Scientist: How does a nanobody cover exposed hydrophobic side chains when charged arginines lie around them? That is the problem at this site on a TNase-like domain-containing protein from Aminivibrio sp.

The target sequence is: MEEAARSGAGLWSRSENRIFNPSQVWSEATVLAGSFVTVRMTLERVEERGRRILLSQGRLTVTAYRNSRTEALLGLRKGDRVTVRGKLVLSPRGCEIPVASFLQVSRDSDG

The starting nanobody, numbered sequentially rather than by an antibody scheme, is: EVQLVESGGGLVQAGESLRLSCAASGSTSNIVHMGWYRQPPGKQREGVAAILSDGELDYAESVKGRFAISKANAKNTVYLQMNSLRPEDTAVYYCKVYKNKRDYWGQGTQVTVSS

Predicted complex (target, then binder):
């Protein structure tokens, strides 16, 4: 118990380097909520709804308010492989990673 | 095609400064943004700083107040001034250009910060 607790605290620090896929994020959503995560995903949809940009695969949606820092996200297309860093948020409709900047989303080079 | 030439990396002690340079050449019209990413040892590549086409600057929270990105007018050259360096800033630093819905990457330059 004590070693697991200390390992858990150390795992919190090291888990920042873990790469999830959307299925893993969904399966661990309640544990991961509120944490910064790194997710590698293949985009199924790139949408703009009102002032929001939505990048999704499965039950995971990366969301942004459209502005000069996020507009480049609209250059992403269905099928692009991307790595996203951000805070995981649960909502009634699924898992969400709000992002404020294109720096949080990078296209994998061989995507 | 865009070609990127990076320079300025090296070994420094904690608290010191380095300045990285990245010159873009080739088909450089209509560049949407230029910036820097880094890949720490054993970790994923992460965004550091960027200049948008309108001159607006953006920074990762971990480097705000310590790093400054700038651009030489009319040269398509971007600089990253890295002050108050810490061991956790140790990484391969990559220049990136985003143009025509594509990323173009440099080869990377190693920055090592010893304690």
């Amino acid at each position: 118990m004590e070693e697991a607790a200390r390992s858990g605290a150390g795992l919190w620090s090291r888990s920042e380097n873990r790469i999830f896929n959307p299925s893993q994020v969904w399966s661990e959503a309640t544990v991961l909520a509120g944490s910064f995560v790194t997710v590698r995903m293949t985009l199924e949809r790139v949408e703009e709804r009102g002032r929001r940009i939505l990048l999704s695969q499965g039950r995971l949606t990366v969301t942004a308010y459209r502005n000069s820092r996020t507009e480049a996200l609209l250059g992403l297309r269905k099928g692009d492989r991307v790595t996203v860093r951000g805070k995981l948020v649960l909502s009634p409709r699924g898992c969400e990673i709000p992002v404020a900047s294109f720096l949080q989303v990078s296209r994998d080079s061989d995507g | 095609e865009v070609q990127l030439v990076e320079s300025g990396g090296g070994l420094v002690q904690a608290g010191e400064s380095l300045r990285l340079s990245c010159a873009a050449s080739g088909s450089t019209s209509n560049i949407v943004h230029m910036g820097w990413y880094r890949q720490p040892p054993g970790k994923q590549r992460e965004g550091v700083a960027a200049i948008l086409s309108d001159g607006e600057l953006d920074y990762a929270e971990s480097v705000k107040g310590r790093f400054a990105i700038s651009k030489a007018n009319a040269k398509n050259t971007v600089y990253l001034q890295m002050n108050s360096l810490r061991p956790e800033d140790t990484a391969v630093y990559y220049c990136k250009v985003y143009k025509n819905k594509r990323d173009y990457w440099g080869q990377g330059t190693q920055v090592t910060v010893s304690s």

Colleague: Every structure here is computed, and every verdict on binding comes from a predicted interface, not a measurement. Binder H33, A50 and L52 surround target F102, while binder Y98 rests on target A72. Binder E56 and D58 form salt bridges with target R69, and binder E46 and D103 pair with target R85 and R107. Each round edits the best design so far, the parent sequence.

Scientist: What does H33G do in CDR1?

Colleague: Computed binding goes down. Histidine lies against target F102, and glycine has no side chain to offer. Lost packing is a plausible cause, though the variant has no reliable pose.

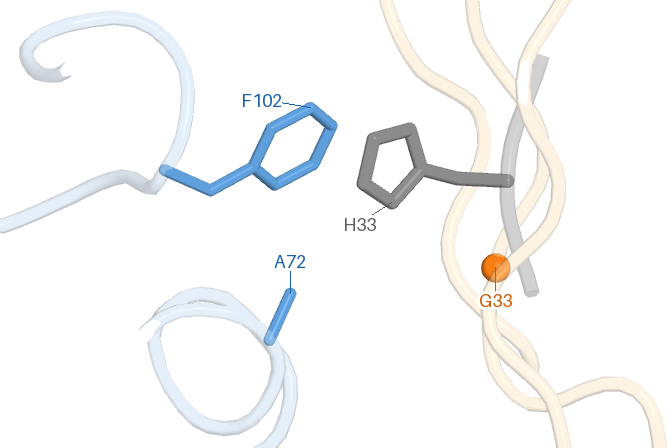
H33G beside target A72 and F102, with the old side chain gray, the new orange and target residues blue. The close-ups each come from a single predicted structure, whose polar contacts are dashed; only those that persist from model to model count as bonds in the text.

Scientist: And Y98K, in CDR3?

Colleague: It is expected to reduce affinity. A flexible, charged lysine probably covers the methyl group of target A72 less well than a ring does, but its placement is uncertain.

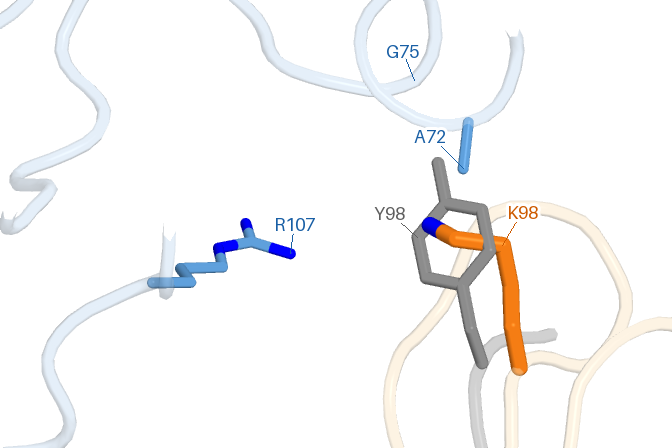
Y98K with target A72, G75 and R107.

Scientist: What about A50W, in CDR2?

Colleague: Computed binding falls. The small alanine already touches target F102, so tryptophan may crowd it. No dependable structure confirms that.

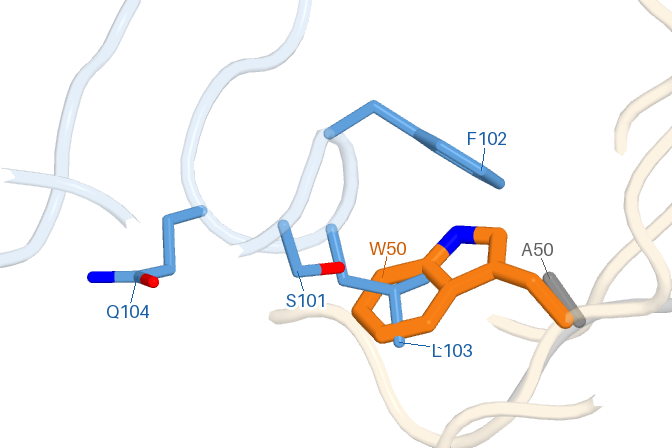
A50W, overlaid on the parent's pose, near target F102 and L103.

Scientist: Suppose L52E, D58I, K101E and D103Y come together.

Colleague: Predicted binding goes down. The edits replace the leucine touching target F102, the lysine against target G75, and acids paired with target R69 and R107. The new contacts are unresolved, and no single edit can be blamed.

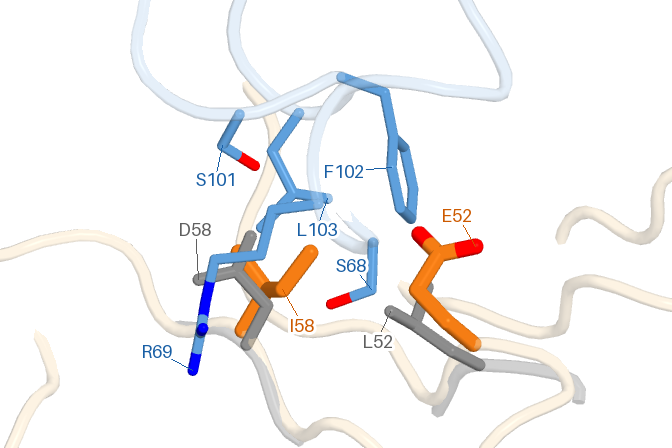
D58I and L52E, overlaid on the parent's pose, near target R69, F102 and L103.

Scientist: How do E56F, D58G, Y59R and R102I fare?

Colleague: They are expected to reduce affinity. Both acids that pair with target R69 disappear, which may contribute. Binder Y59 only grazes target L103, and binder R102 has no steady partner. Without a trustworthy pose, the cause stays open.

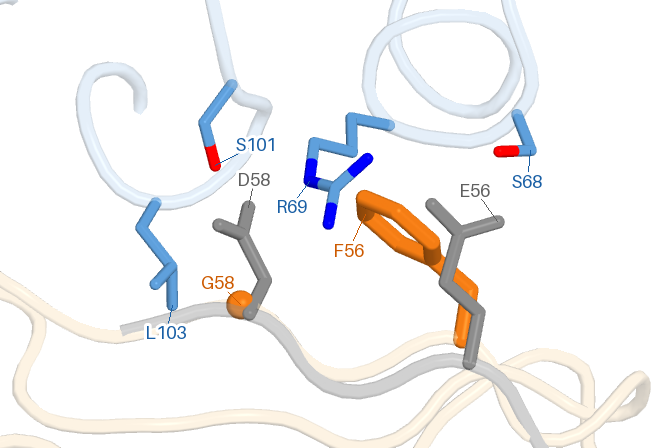
E56F and D58G, overlaid on the parent's pose, near target S68 and R69.

Scientist: What about a round with H33Y, M34I, Y59V and D103E?

Colleague: Computed binding goes up, and all four enter the parent sequence. Binder Y33 reaches target A72 as well as F102. Binder I34 still has no steady contact, V59 grazes target L103, and E103 keeps the salt bridge to target R107. In the framework, E46 gains packing against target R85, while Q44 loses it against target I19. The larger ring may help, but this round doesn't isolate it.

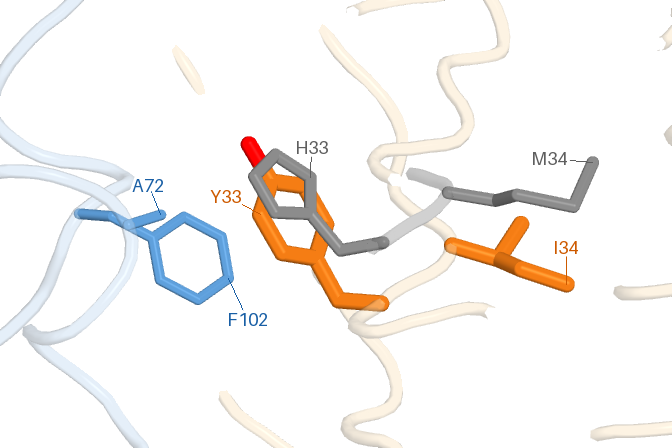
H33Y and M34I with target A72 and F102.

Scientist: From that parent, what does L52Q do?

Colleague: It lowers computed binding. This CDR2 leucine fits against target S68, R69 and F102. Glutamine's position is unclear, but a polar amide presumably suits the phenyl ring less well.

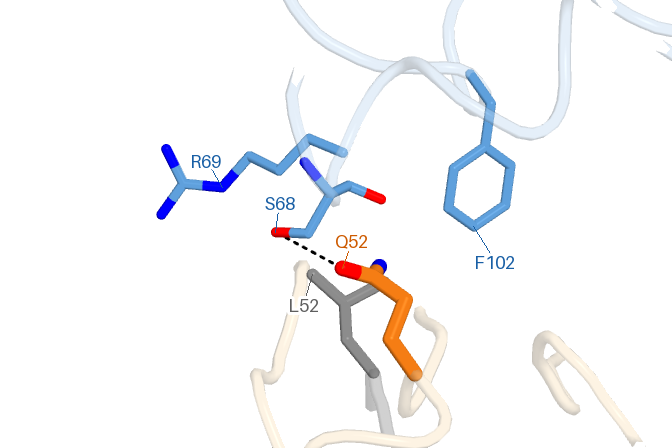
L52Q with target S68, R69 and F102.

Scientist: And L52I, D58Y, Y98I and E103R?

Colleague: Computed binding drops sharply, leaving no credible pose. Side chains touching target F102, L103 and A72 change shape, and an arginine replaces the acid facing target R107. Charge repulsion is one possible contributor.

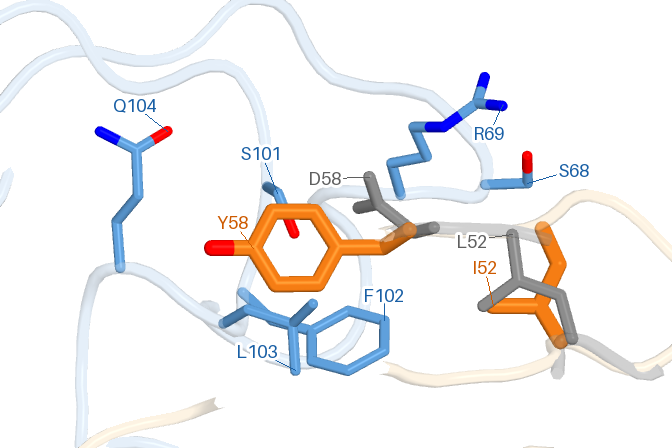
D58Y and L52I, overlaid on the parent's pose, near target R69, F102 and L103.

Scientist: What happens with Y33F?

Colleague: That is expected to reduce affinity. The ring keeps target F102 but trades target A72 for L103. Binder A50 and L52 lose their packing on target F102, as does binder E46 on target R85. Binder Y98 gains target F102, and binder Q44 gains target I19 and T38, apparently without compensating. The hydroxyl may help set how the surfaces meet.

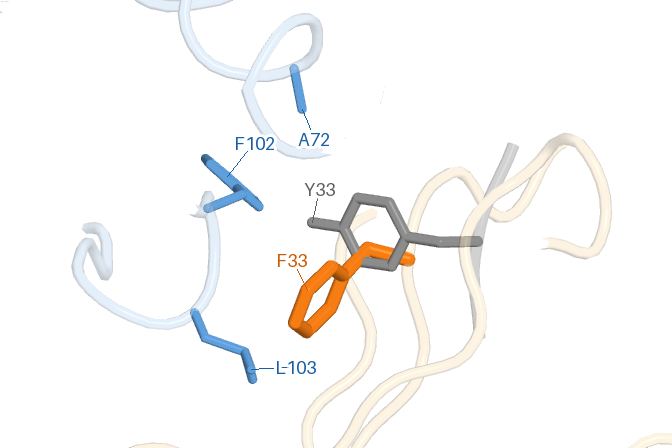
Y33F with target A72, F102 and L103.

Scientist: How about D54L, in CDR2?

Colleague: Computed binding goes down. Aspartate only brushes target S68, leucine makes no steady contact, and binder G47 gains a backbone hydrogen bond with target L103. These contacts don't explain the decline.

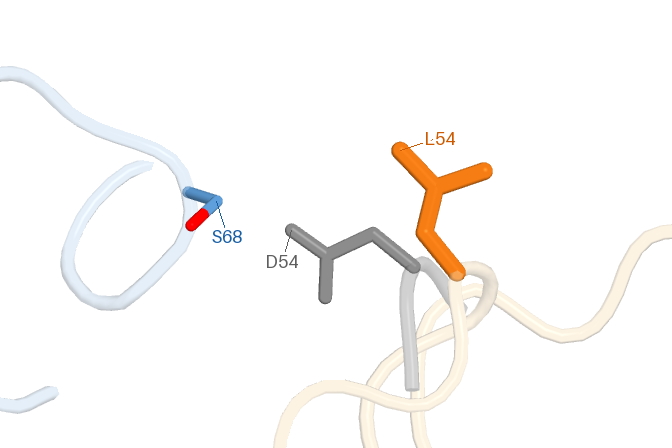
D54L with target S68.

Scientist: What follows from Y33F, L57Y, D58E and E103D?

Colleague: A large fall in computed binding. The set repeats the hydroxyl removal, changes the residue whose backbone bonds to target R69, and alters the reach of acids facing target R69 and R107. Preserving charge is evidently not enough, though the new geometry is unknown.

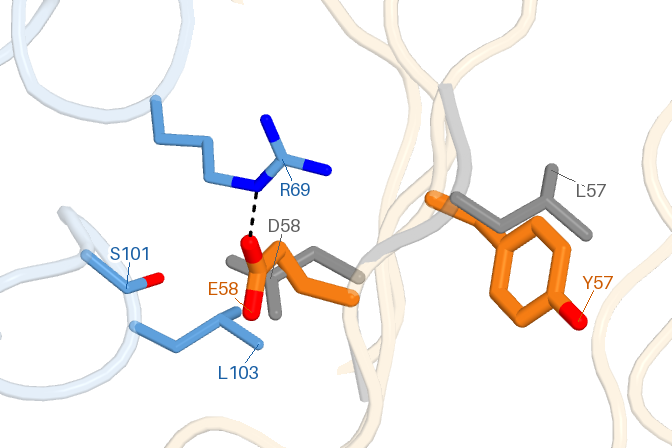
D58E and L57Y with target R69, S101 and L103.

Scientist: And Y33R, L52Y, D58S and Y98R?

Colleague: They are expected to reduce affinity greatly. Both tyrosines on target A72 become arginines, the leucine on target F102 gives way to a bulkier ring, and an acid facing target R69 goes. Added positive charge may suit this arginine-bearing site poorly, but no clear arrangement emerges.

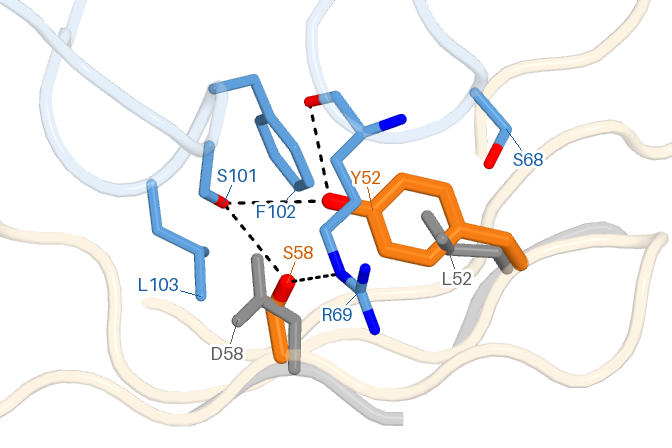
L52Y and D58S with target S68, R69 and F102.

Scientist: What does Y98H do alone?

Colleague: Computed binding goes down steeply. Histidine cannot be placed reliably, but its smaller, more polar ring may cover target A72 poorly.

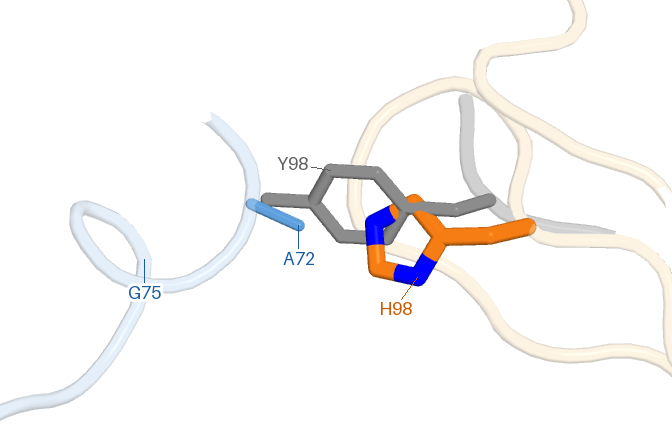
Y98H with target A72 and G75.

Scientist: What about Y33L, L57I, V59G and E103D?

Colleague: Predicted affinity is much lower. The binder loses its ring between target A72 and F102 and shortens the acid facing target R107. The two CDR2 edits might also disturb the backbone near target R69. The pose is unsettled, and these effects can't be separated.

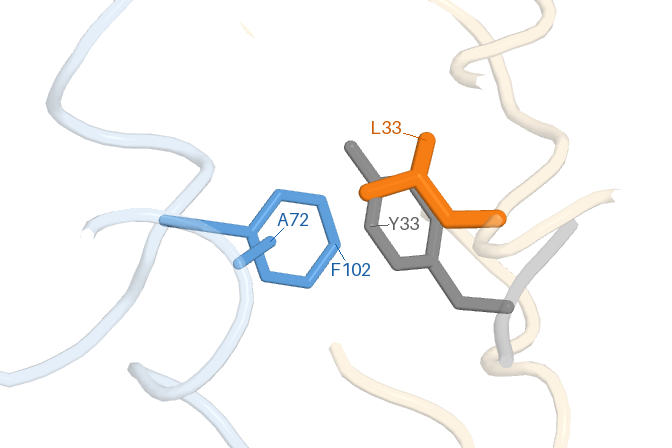
Y33L with target A72 and F102.

Scientist: How does Y98W fare?

Colleague: It is expected to reduce affinity. Its contacts are uncertain, but tryptophan may be too bulky where tyrosine meets target A72.

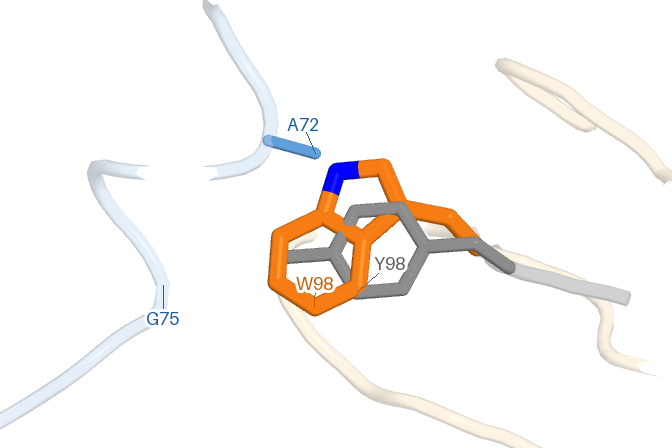
Y98W with target A72 and G75.

Scientist: And Y98N?

Colleague: Computed binding declines, with no well-defined pose. Short, polar asparagine probably cannot reproduce the packing on target A72. Taken with lysine, histidine and tryptophan, it suggests that tyrosine's particular size and shape matter.

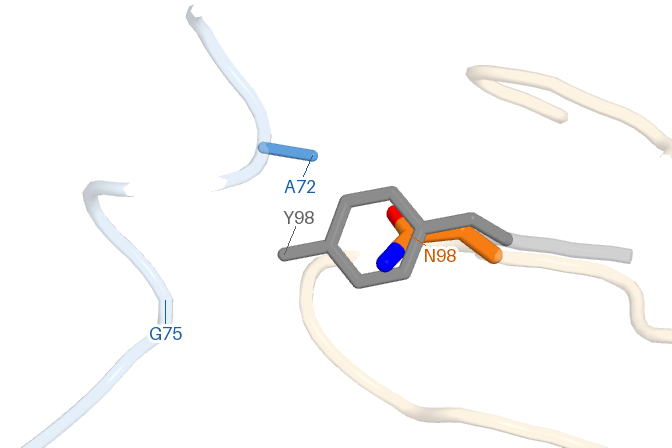
Y98N with target A72 and G75.

Scientist: What does D58I do alone?

Colleague: Computed binding goes up markedly, and the edit joins the parent sequence. In CDR2, aspartate packs against target R69 and L103, with a salt bridge to R69 and a hydrogen bond to target S101. Isoleucine gives up those bonds but packs against target R69, S101, F102 and L103. Binder L57 also loses its backbone bond to target R69, and binder Q44 its contact with target T83. Covering the hydrophobic patch seems to outweigh these losses, perhaps because binder E56 still pairs with target R69. The same edit loses alongside L52E, K101E and D103Y in the earlier parent, so a losing combination can hide a useful edit.

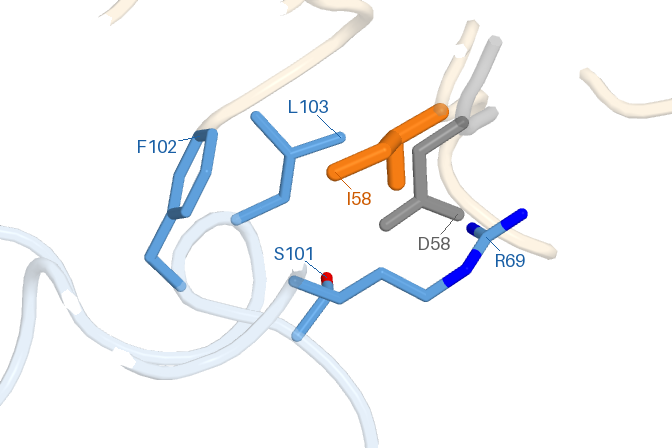
D58I with target R69, S101, F102 and L103.

Scientist: Which design is best overall?

Colleague: The one carrying H33Y, M34I, D58I, Y59V and D103E. Together these edits are expected to enhance affinity greatly over the start, although confidence in the modelled interface is moderate.

Its sequence is: EVQLVESGGGLVQAGESLRLSCAASGSTSNIVYIGWYRQPPGKQREGVAAILSDGELIVAESVKGRFAISKANAKNTVYLQMNSLRPEDTAVYYCKVYKNKREYWGQGTQVTVSS

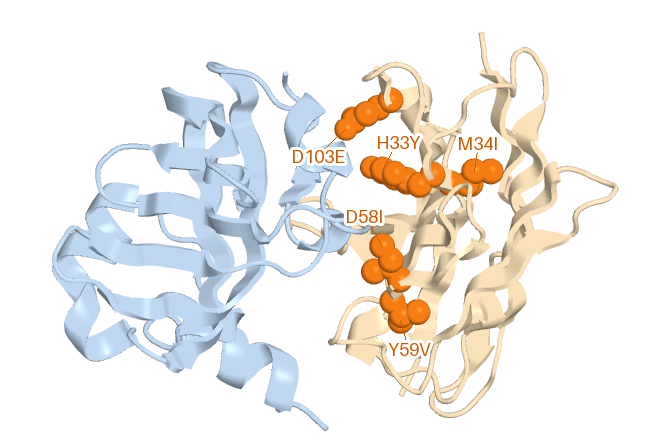
The final complex, with the target pale blue, the binder pale orange and side chains that differ from the start as orange spheres.

Scientist: So what does this target want from a binder?

Colleague: The predictions favor close hydrophobic packing around target F102 and L103, supplied by a small alanine at binder position 50, leucine at 52 and isoleucine at 58. They favor tyrosines at binder positions 33 and 98, both against target A72, with Y33 also on target F102. Around that core, binder E46, E56 and E103 pair with target R85, R69 and R107, though no single edit tests those acids. The predictions argue against tryptophan's bulk at binder position 50, a polar residue at 52, removing the ring or hydroxyl at 33, and replacing the tyrosine at 98.